Biochemist: The target is a bacterial MqsA-type zinc finger protein, possibly just one domain, and our binder is an antibody Fv.

Target: MKYIDEKCAVCGGQMIEKKVEKLLRGGKNMASVNVTAEVCLHCGERFYSPQIIERFEEIELELEREKTQNFQMVGHAFQIAF

Starting Fv: VH: QVQLVQSGAEVKKPGSSVKVSCKASGYTFTSYAIHWVRQAPGQGLEWMGWIIPRRGTAQYNEKFKGRVTITADKSTSTAYMELSSLRSEDTAVYYCARIDGGLDYWGQGTTVTVSS VL: DIQMTQSPSSLSASVGDRVTITCKASQNVKNVLAWYQQKPGKAPKSLISSASTLQSGVPSRFSGSGSGTDFTLTISSLQPEDFATYFCQQMWGSQLTFGQGTKVEIK

Folding the sequences together gives this model.
Amino acid sequence: MKYIDEKCAVCGGQMIEKKVEKLLRGGKNMASVNVTAEVCLHCGERFYSPQIIERFEEIELELEREKTQNFQMVGHAFQIAF
Amino acid sequence: QVQLVQSGAEVKKPGSSVKVSCKASGYTFTSYAIHWVRQAPGQGLEWMGWIIPRRGTAQYNEKFKGRVTITADKSTSTAYMELSSLRSEDTAVYYCARIDGGLDYWGQGTTVTVSS
Amino acid sequence: DIQMTQSPSSLSASVGDRVTITCKASQNVKNVLAWYQQKPGKAPKSLISSASTLQSGVPSRFSGSGSGTDFTLTISSLQPEDFATYFCQQMWGSQLTFGQGTKVEIK
């Protein structure tokens, strides 16, 4: 567990650095990415670097534009009619 | 000794902007977020937002949507809060405070008066 | 937004009394709640964080309890210097909110 000296901006709690799964959506497409985040052990708030946020925005745009030829397919998603 | 020292009182006309400074000392400025809280005369406390000085990342109270900007200057260990399009109901004492488990250190407050 | 409602809005008590102030959240805020004391003309002072953690330099007659939606600040033996207004604040949601305050007056 990698403790961080910086306190959570929301609640002042103890922070750790860890890898998290982030789901991104663009248009009808979704992708899962694993990225390093700073996570509060008390309230669970996640904080990402500006570089990672920029990358998220790029991926969301690629998903929306269906520019996914270099992404690895990991499964299927289904729409269920009721 | 942790200290947050704010800029002096301001009198403003409606429609103008105010920028309040908060100079921090006695701790590592980049290790703690700074919150801004205001208090109108005779009223309770109202959270305005916070900033992470290390990143420059801020979060705002949605009530102020588009009118508040919070920034930090790491080289001077100073946080700033700017409130634009001032109205008479923005008359208040504005505080900066450092987060650590709670808002554990507060500035002395800056009185902003908005009148015609 | 998570609404924080304090009770009572004001109270009068004698030196030595046990004083209880409650704070109710409109949603579960776990234990991510702080209490502050504010005297007239002064900035607030942090008393309690994480619902029950007493801040450094705060007298032991102050205590906090509760979790989820219902929280209590207790002053076990009220002193003359405890005349002040008390605020709770939830720090669970991304939109931080204070209670409206409870004014404690000494009889």

Which site are we considering?

Structural biologist: Mostly target loops, Asp5 to Gly13 plus His42 and Cys43, alongside Met15, Glu38 and Phe47 to Pro50. Numbering is sequential along each chain. Every structure and binding effect here is predicted, not measured.

Biochemist: What about the replacements VH I99M and D100A with VL M91Q, all in the third CDRs?

Structural biologist: The starting Fv has no reliable placement, so the old residues have no assignable contacts. This design ranks worse and is also unplaced, leaving no structural explanation.

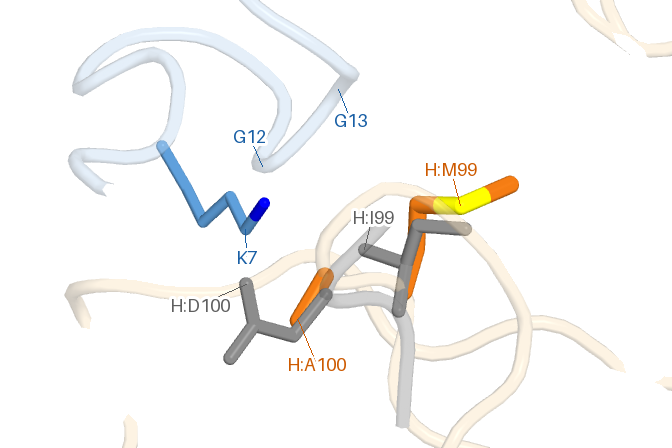
VH I99M and D100A near target Lys7, Gly12 and Gly13, with the old binder overlaid on the new pose (old side chains gray, new orange, target blue). Throughout, dashed lines are the polar contacts of just the one model drawn; the text goes by what most predictions agree on, which may be fewer bonds.

Biochemist: And VH S31Y, in CDR-H1?

Structural biologist: Ser31 likewise has no known partner. The predicted gain is large, and this becomes the parent sequence. Tyr31 lies against target Asp5 and hydrogen-bonds to it, while its backbone bonds to that of target Lys7. Tyrosine's reach and polar tip probably anchor the loop.

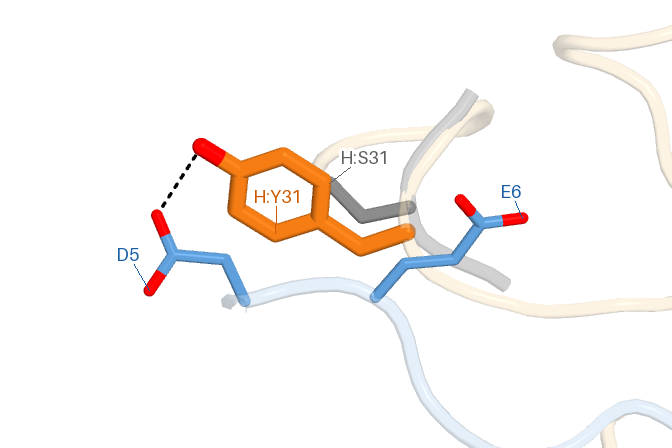
VH S31Y beside target Asp5 and Glu6.

Biochemist: What does VH D100T do?

Structural biologist: Asp100 forms a salt bridge with target Lys7. Threonine is strongly disfavored by the calculation, and no dependable pose remains. Losing the charge may matter, as may threonine's branching near the backbone.

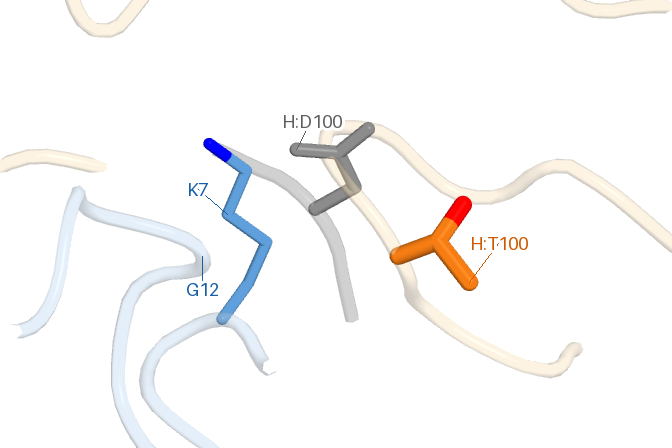
VH D100T near target Lys7 and Gly12.

Biochemist: How about VH R54L with VL S50R and M91F?

Structural biologist: Arg54 pairs with target Glu6 and Glu38, Ser50 grazes target His42, and Met91 rests on target Cys11. The design ranks far worse, with its placement uncertain. Leucine cannot balance those acids, though any of the replacements could be responsible.

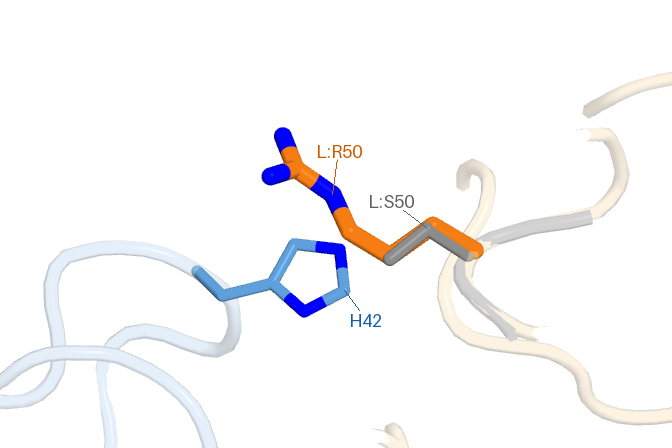
VL S50R near target His42, with the variant overlaid on the earlier pose.

Biochemist: Suppose we combine VH Y32D and A33F with VL L96Y?

Structural biologist: On the target, Tyr32 contacts Lys7, Ala33 meets Ala9, and Leu96 brushes Val10. The modelled interface deteriorates sharply and no clear pose survives. Rings may overcrowd the space around target Ala9 and Val10.

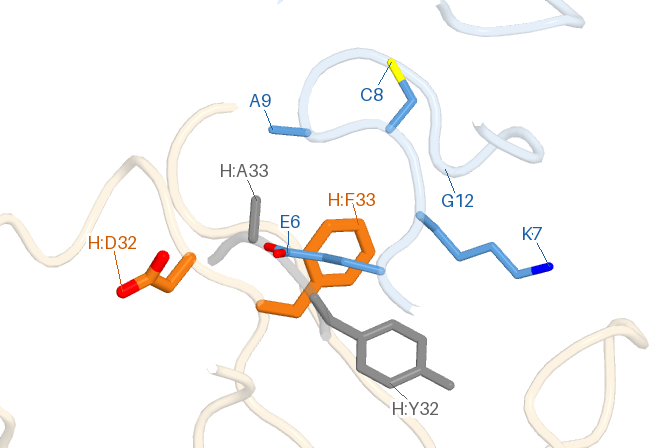
VH A33F and Y32D near target Glu6 to Ala9 and Gly12.

Biochemist: What happens with VH I52H, R55Y and D100T?

Structural biologist: Ile52 covers target Ala9 and Phe47. Arg55 binds target Glu38 and the Tyr48 backbone, and Asp100 pairs with target Lys7. The predicted loss is large, with no trustworthy pose. D100T does that alone, so we learn little about the others.

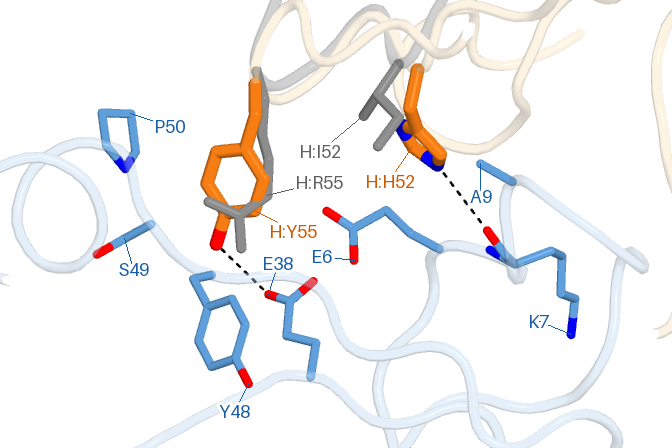
VH R55Y and I52H near target Glu6, Ala9, Glu38 and Tyr48 to Pro50.

Biochemist: And VH T30K?

Structural biologist: Thr30 only skims target Glu6. The design is less likely to bind, by the model. Lys30 also just skims it, forming no salt bridge. VH Tyr31 gains contact with that glutamate, but VH Gly101 loses its backbone bond to target Cys11, perhaps reflecting a shifted fit.

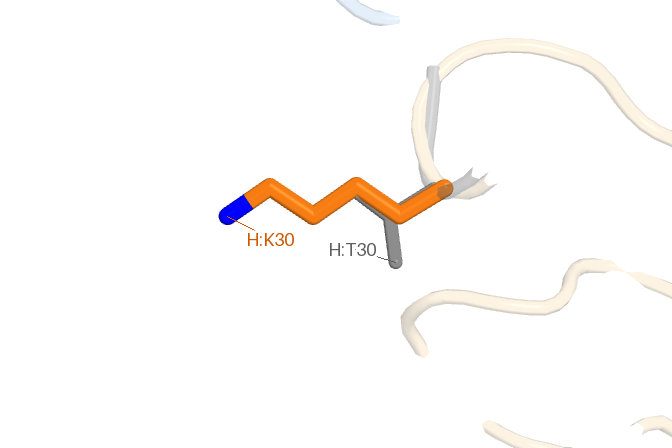
VH T30K, with no target residue close enough to draw.

Biochemist: What about VH Y31N with Y32R?

Structural biologist: These tyrosines engage target Asp5 and Lys7. The pair ranks far worse and cannot be placed reliably. Asparagine probably lacks the ring's reach, and arginine may repel the target lysine.

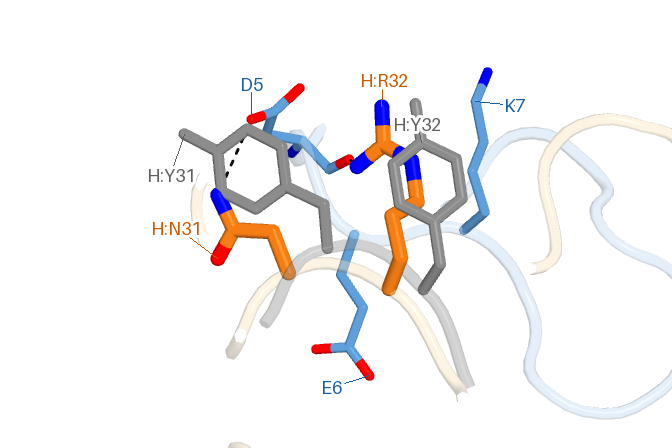
VH Y31N and Y32R near target Asp5, Glu6 and Lys7.

Biochemist: How does VH G101V fare with VL V32Y and M91V?

Structural biologist: Gly101 bonds backbone to backbone with target Cys11 and Gly12. Val32 contacts target Cys11, His42 and Cys43, and Met91 shares that Cys11. The calculation heavily disfavors the combination, leaving its pose unresolved. Reshaping this close fit may be the cause.

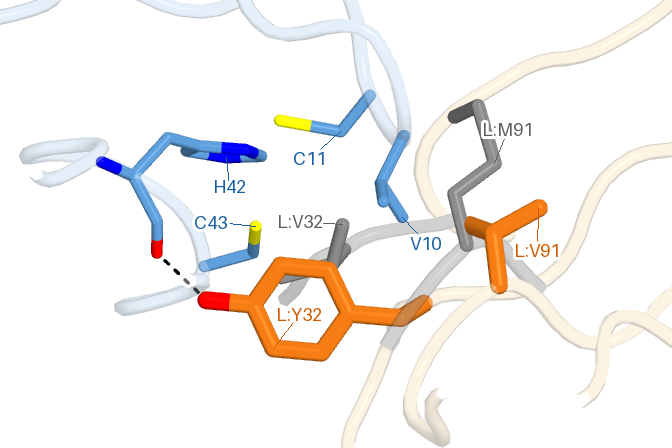
VL V32Y and M91V near target Val10, Cys11, His42 and Cys43.

Biochemist: And VL W92Y with L96E?

Structural biologist: Trp92 leans on target Cys43, and Leu96 lightly meets target Val10. There is a large predicted loss and no settled pose. A charge beside valine is a plausible, unisolated cause.

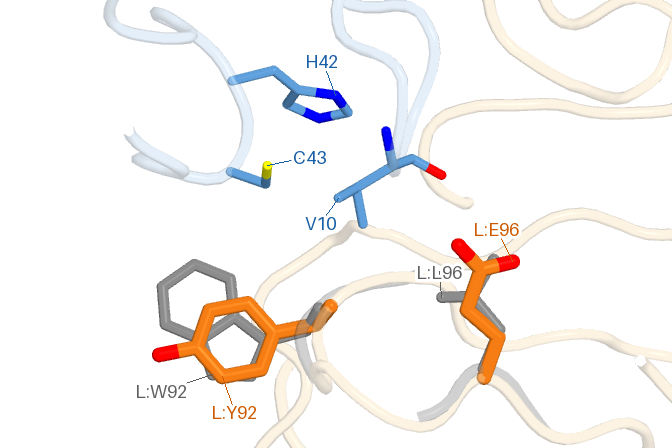
VL W92Y and L96E near target Val10, His42 and Cys43, with the variant overlaid on the earlier pose.

Biochemist: What of VH I52F with VL V32P?

Structural biologist: Ile52 sits on target Ala9 and Phe47, Val32 on target Cys11, His42 and Cys43. The design is much less likely to bind, by the model, and its position is unclear. Proline might distort CDR-L1, but phenylalanine's part is unknown.

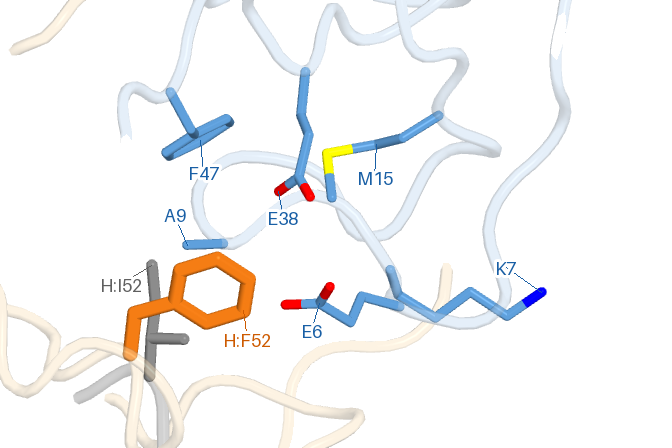
VH I52F near target Glu6, Ala9, Met15, Glu38 and Phe47.

Biochemist: Does VL V32T alone change anything?

Structural biologist: It gives a hydroxyl to the side chain facing those target cysteines and histidine. The modelled interface deteriorates. Thr32 only grazes them, while VH Arg55 and Gly101 lose bonds to the target backbone at Tyr48 and Cys11, respectively. The spot seems to prefer a nonpolar surface.

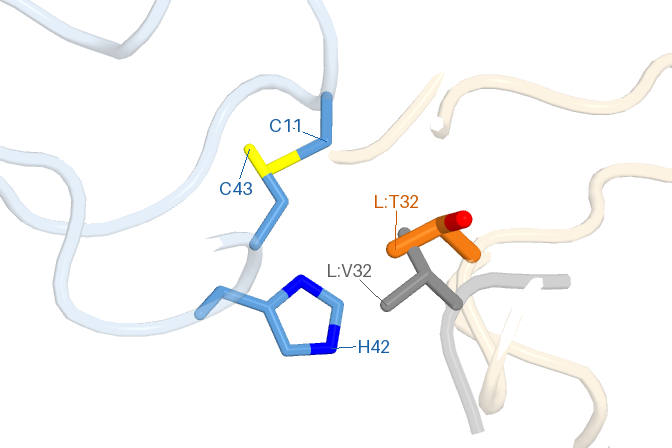
VL V32T near target Cys11, His42 and Cys43.

Biochemist: And VL M91L with W92F?

Structural biologist: The old residues rest on target Cys11 and Cys43, respectively. This design ranks better and becomes the parent sequence. Leu91 keeps its contact, Phe92 makes only a light one, and VH Trp50 leaves target Phe47. Those contacts don't explain the gain.

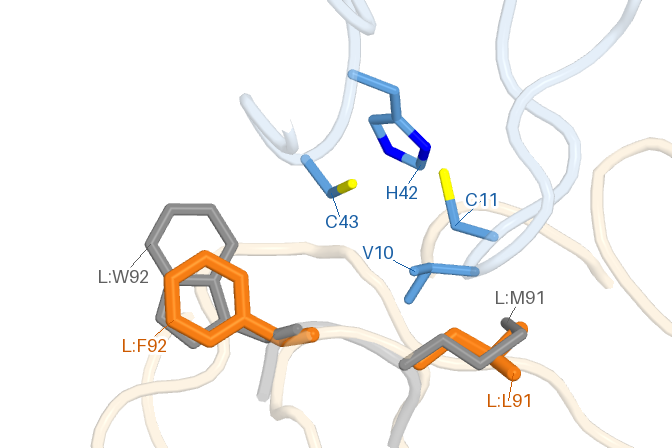
VL M91L and W92F near target Val10, Cys11, His42 and Cys43.

Biochemist: What about VH H35F and G101W with VL V32T?

Structural biologist: His35 hydrogen-bonds to the target Ala9 backbone, Gly101 to the target backbone at Cys11 and Gly12, and Val32 faces the target cysteines and His42. The design ranks far worse, without a credible pose. Phenylalanine cannot make histidine's bond, and V32T is already unfavorable alone.

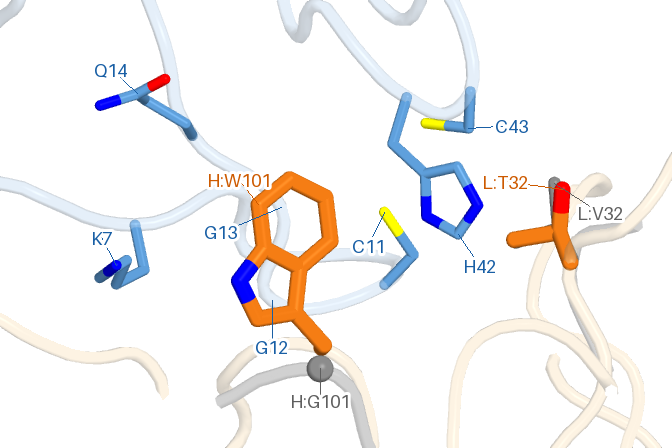
VH G101W and VL V32T near target Cys11 to Gln14, His42 and Cys43, with the variant overlaid on the earlier pose.

Biochemist: How do VH I52Y, R55Y and D100N compare?

Structural biologist: They replace the isoleucine on target Ala9 and Phe47 and the salt-bridge partners of target Glu38 and Lys7. The calculation favors this design, our new parent sequence. Both tyrosines hydrogen-bond to target Glu38. Tyr52 covers target Glu6, Ala9 and Phe47, Tyr55 spans target Phe47 to Pro50, and VH Trp50 regains target Phe47. Asn100 only brushes target Lys7 and Gly12, so its salt bridge is dispensable here. Broader packing probably compensates, though no replacement is isolated.

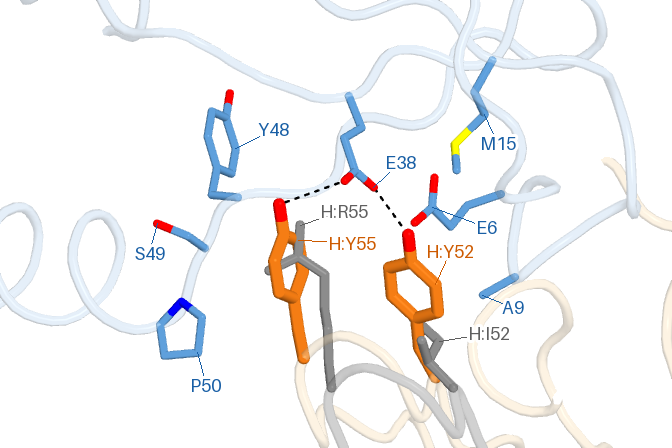
VH R55Y and I52Y near target Glu6, Ala9, Glu38 and Tyr48 to Pro50.

Biochemist: And VH W50Y with VL L96G?

Structural biologist: Trp50 contacts target Ala9, Val10 and Phe47, and Leu96 also meets that valine. The ranking is essentially unchanged, so the parent sequence stays. Tyr50 loses target Phe47 and Gly96 has no steady partner, but closer contact between VL Phe92 and target Cys43 may offset this.

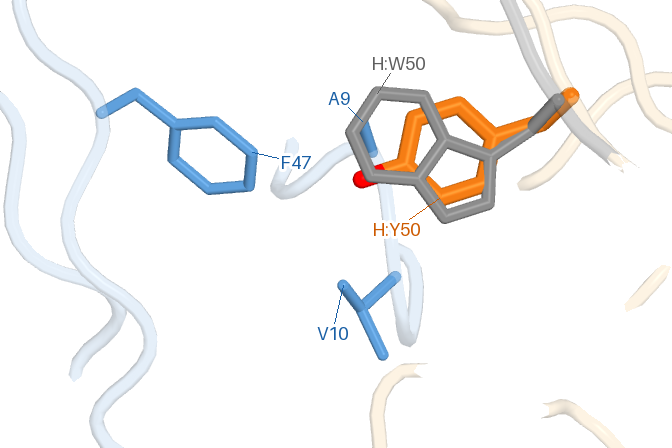
VH W50Y near target Ala9, Val10 and Phe47.

Biochemist: What follows from VH Y32E with G101H?

Structural biologist: Tyr32 lies along target Lys7, and Gly101 bonds to the target backbone at Cys11 and Gly12. The prediction is about level, and neither replacement is kept. Glu32 still contacts the lysine. His101 retains the Gly12 bond and reaches target Gly13, while VH Gly102 takes over the Cys11 bond. The loop apparently adjusts.

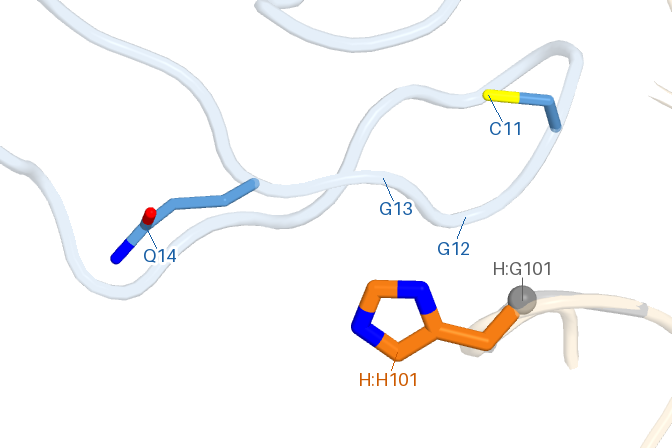
VH G101H near target Cys11 to Gln14.

Biochemist: And VH R54K with VL S94N and Q95S?

Structural biologist: Arg54 pairs with target Glu6 and Glu38, while the VL residues have no steady target contact. The modelled interface improves, and all three are kept. Lys54 preserves the salt bridges, Asn94 and Ser95 remain unengaged, and VH Gly101 loses its bond to target Cys11. The contacts leave this gain unexplained.

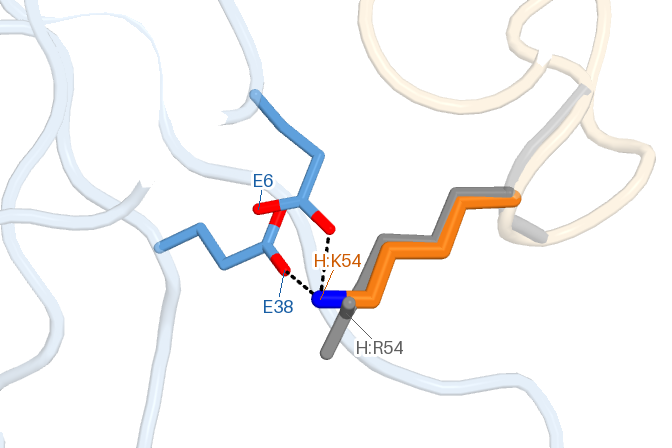
VH R54K near target Glu6 and Glu38.

Biochemist: Which design is best overall?

Structural biologist: That one, which ranks far above the start and has a confidently predicted interface. It carries VH S31Y, I52Y, R54K, R55Y and D100N, with VL M91L, W92F, S94N and Q95S.

Final Fv: VH: QVQLVQSGAEVKKPGSSVKVSCKASGYTFTYYAIHWVRQAPGQGLEWMGWIYPKYGTAQYNEKFKGRVTITADKSTSTAYMELSSLRSEDTAVYYCARINGGLDYWGQGTTVTVSS VL: DIQMTQSPSSLSASVGDRVTITCKASQNVKNVLAWYQQKPGKAPKSLISSASTLQSGVPSRFSGSGSGTDFTLTISSLQPEDFATYFCQQLFGNSLTFGQGTKVEIK

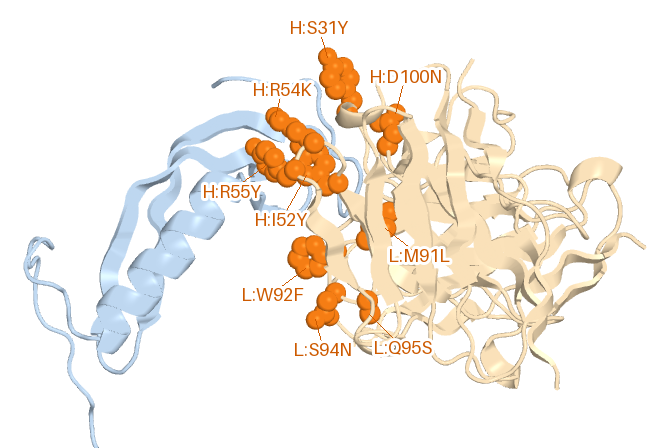
The final complex, with the target pale blue, the binder pale orange and side chains differing from the start as orange spheres.

Biochemist: So what does this target want?

Structural biologist: The predictions favor, most clearly, tyrosine at VH 31 against target Asp5. They also favor tyrosines at VH 52 and 55, combining ring packing with hydrogen bonds to target Glu38, and a positive side chain at VH 54 for target Glu6 and Glu38. VH Ala33, His35 and Trp50 hold the target around Ala9, while the VH 101 backbone binds target Gly12. Nonpolar, ring-free residues at VL 32 and 91 suit target Cys11.

They disfavor threonine at VH 100 or VL 32, and lysine at VH 30. Rings at VH 33 or VL 91 and a charge at VL 96 also look risky, though that evidence comes only from combined replacements.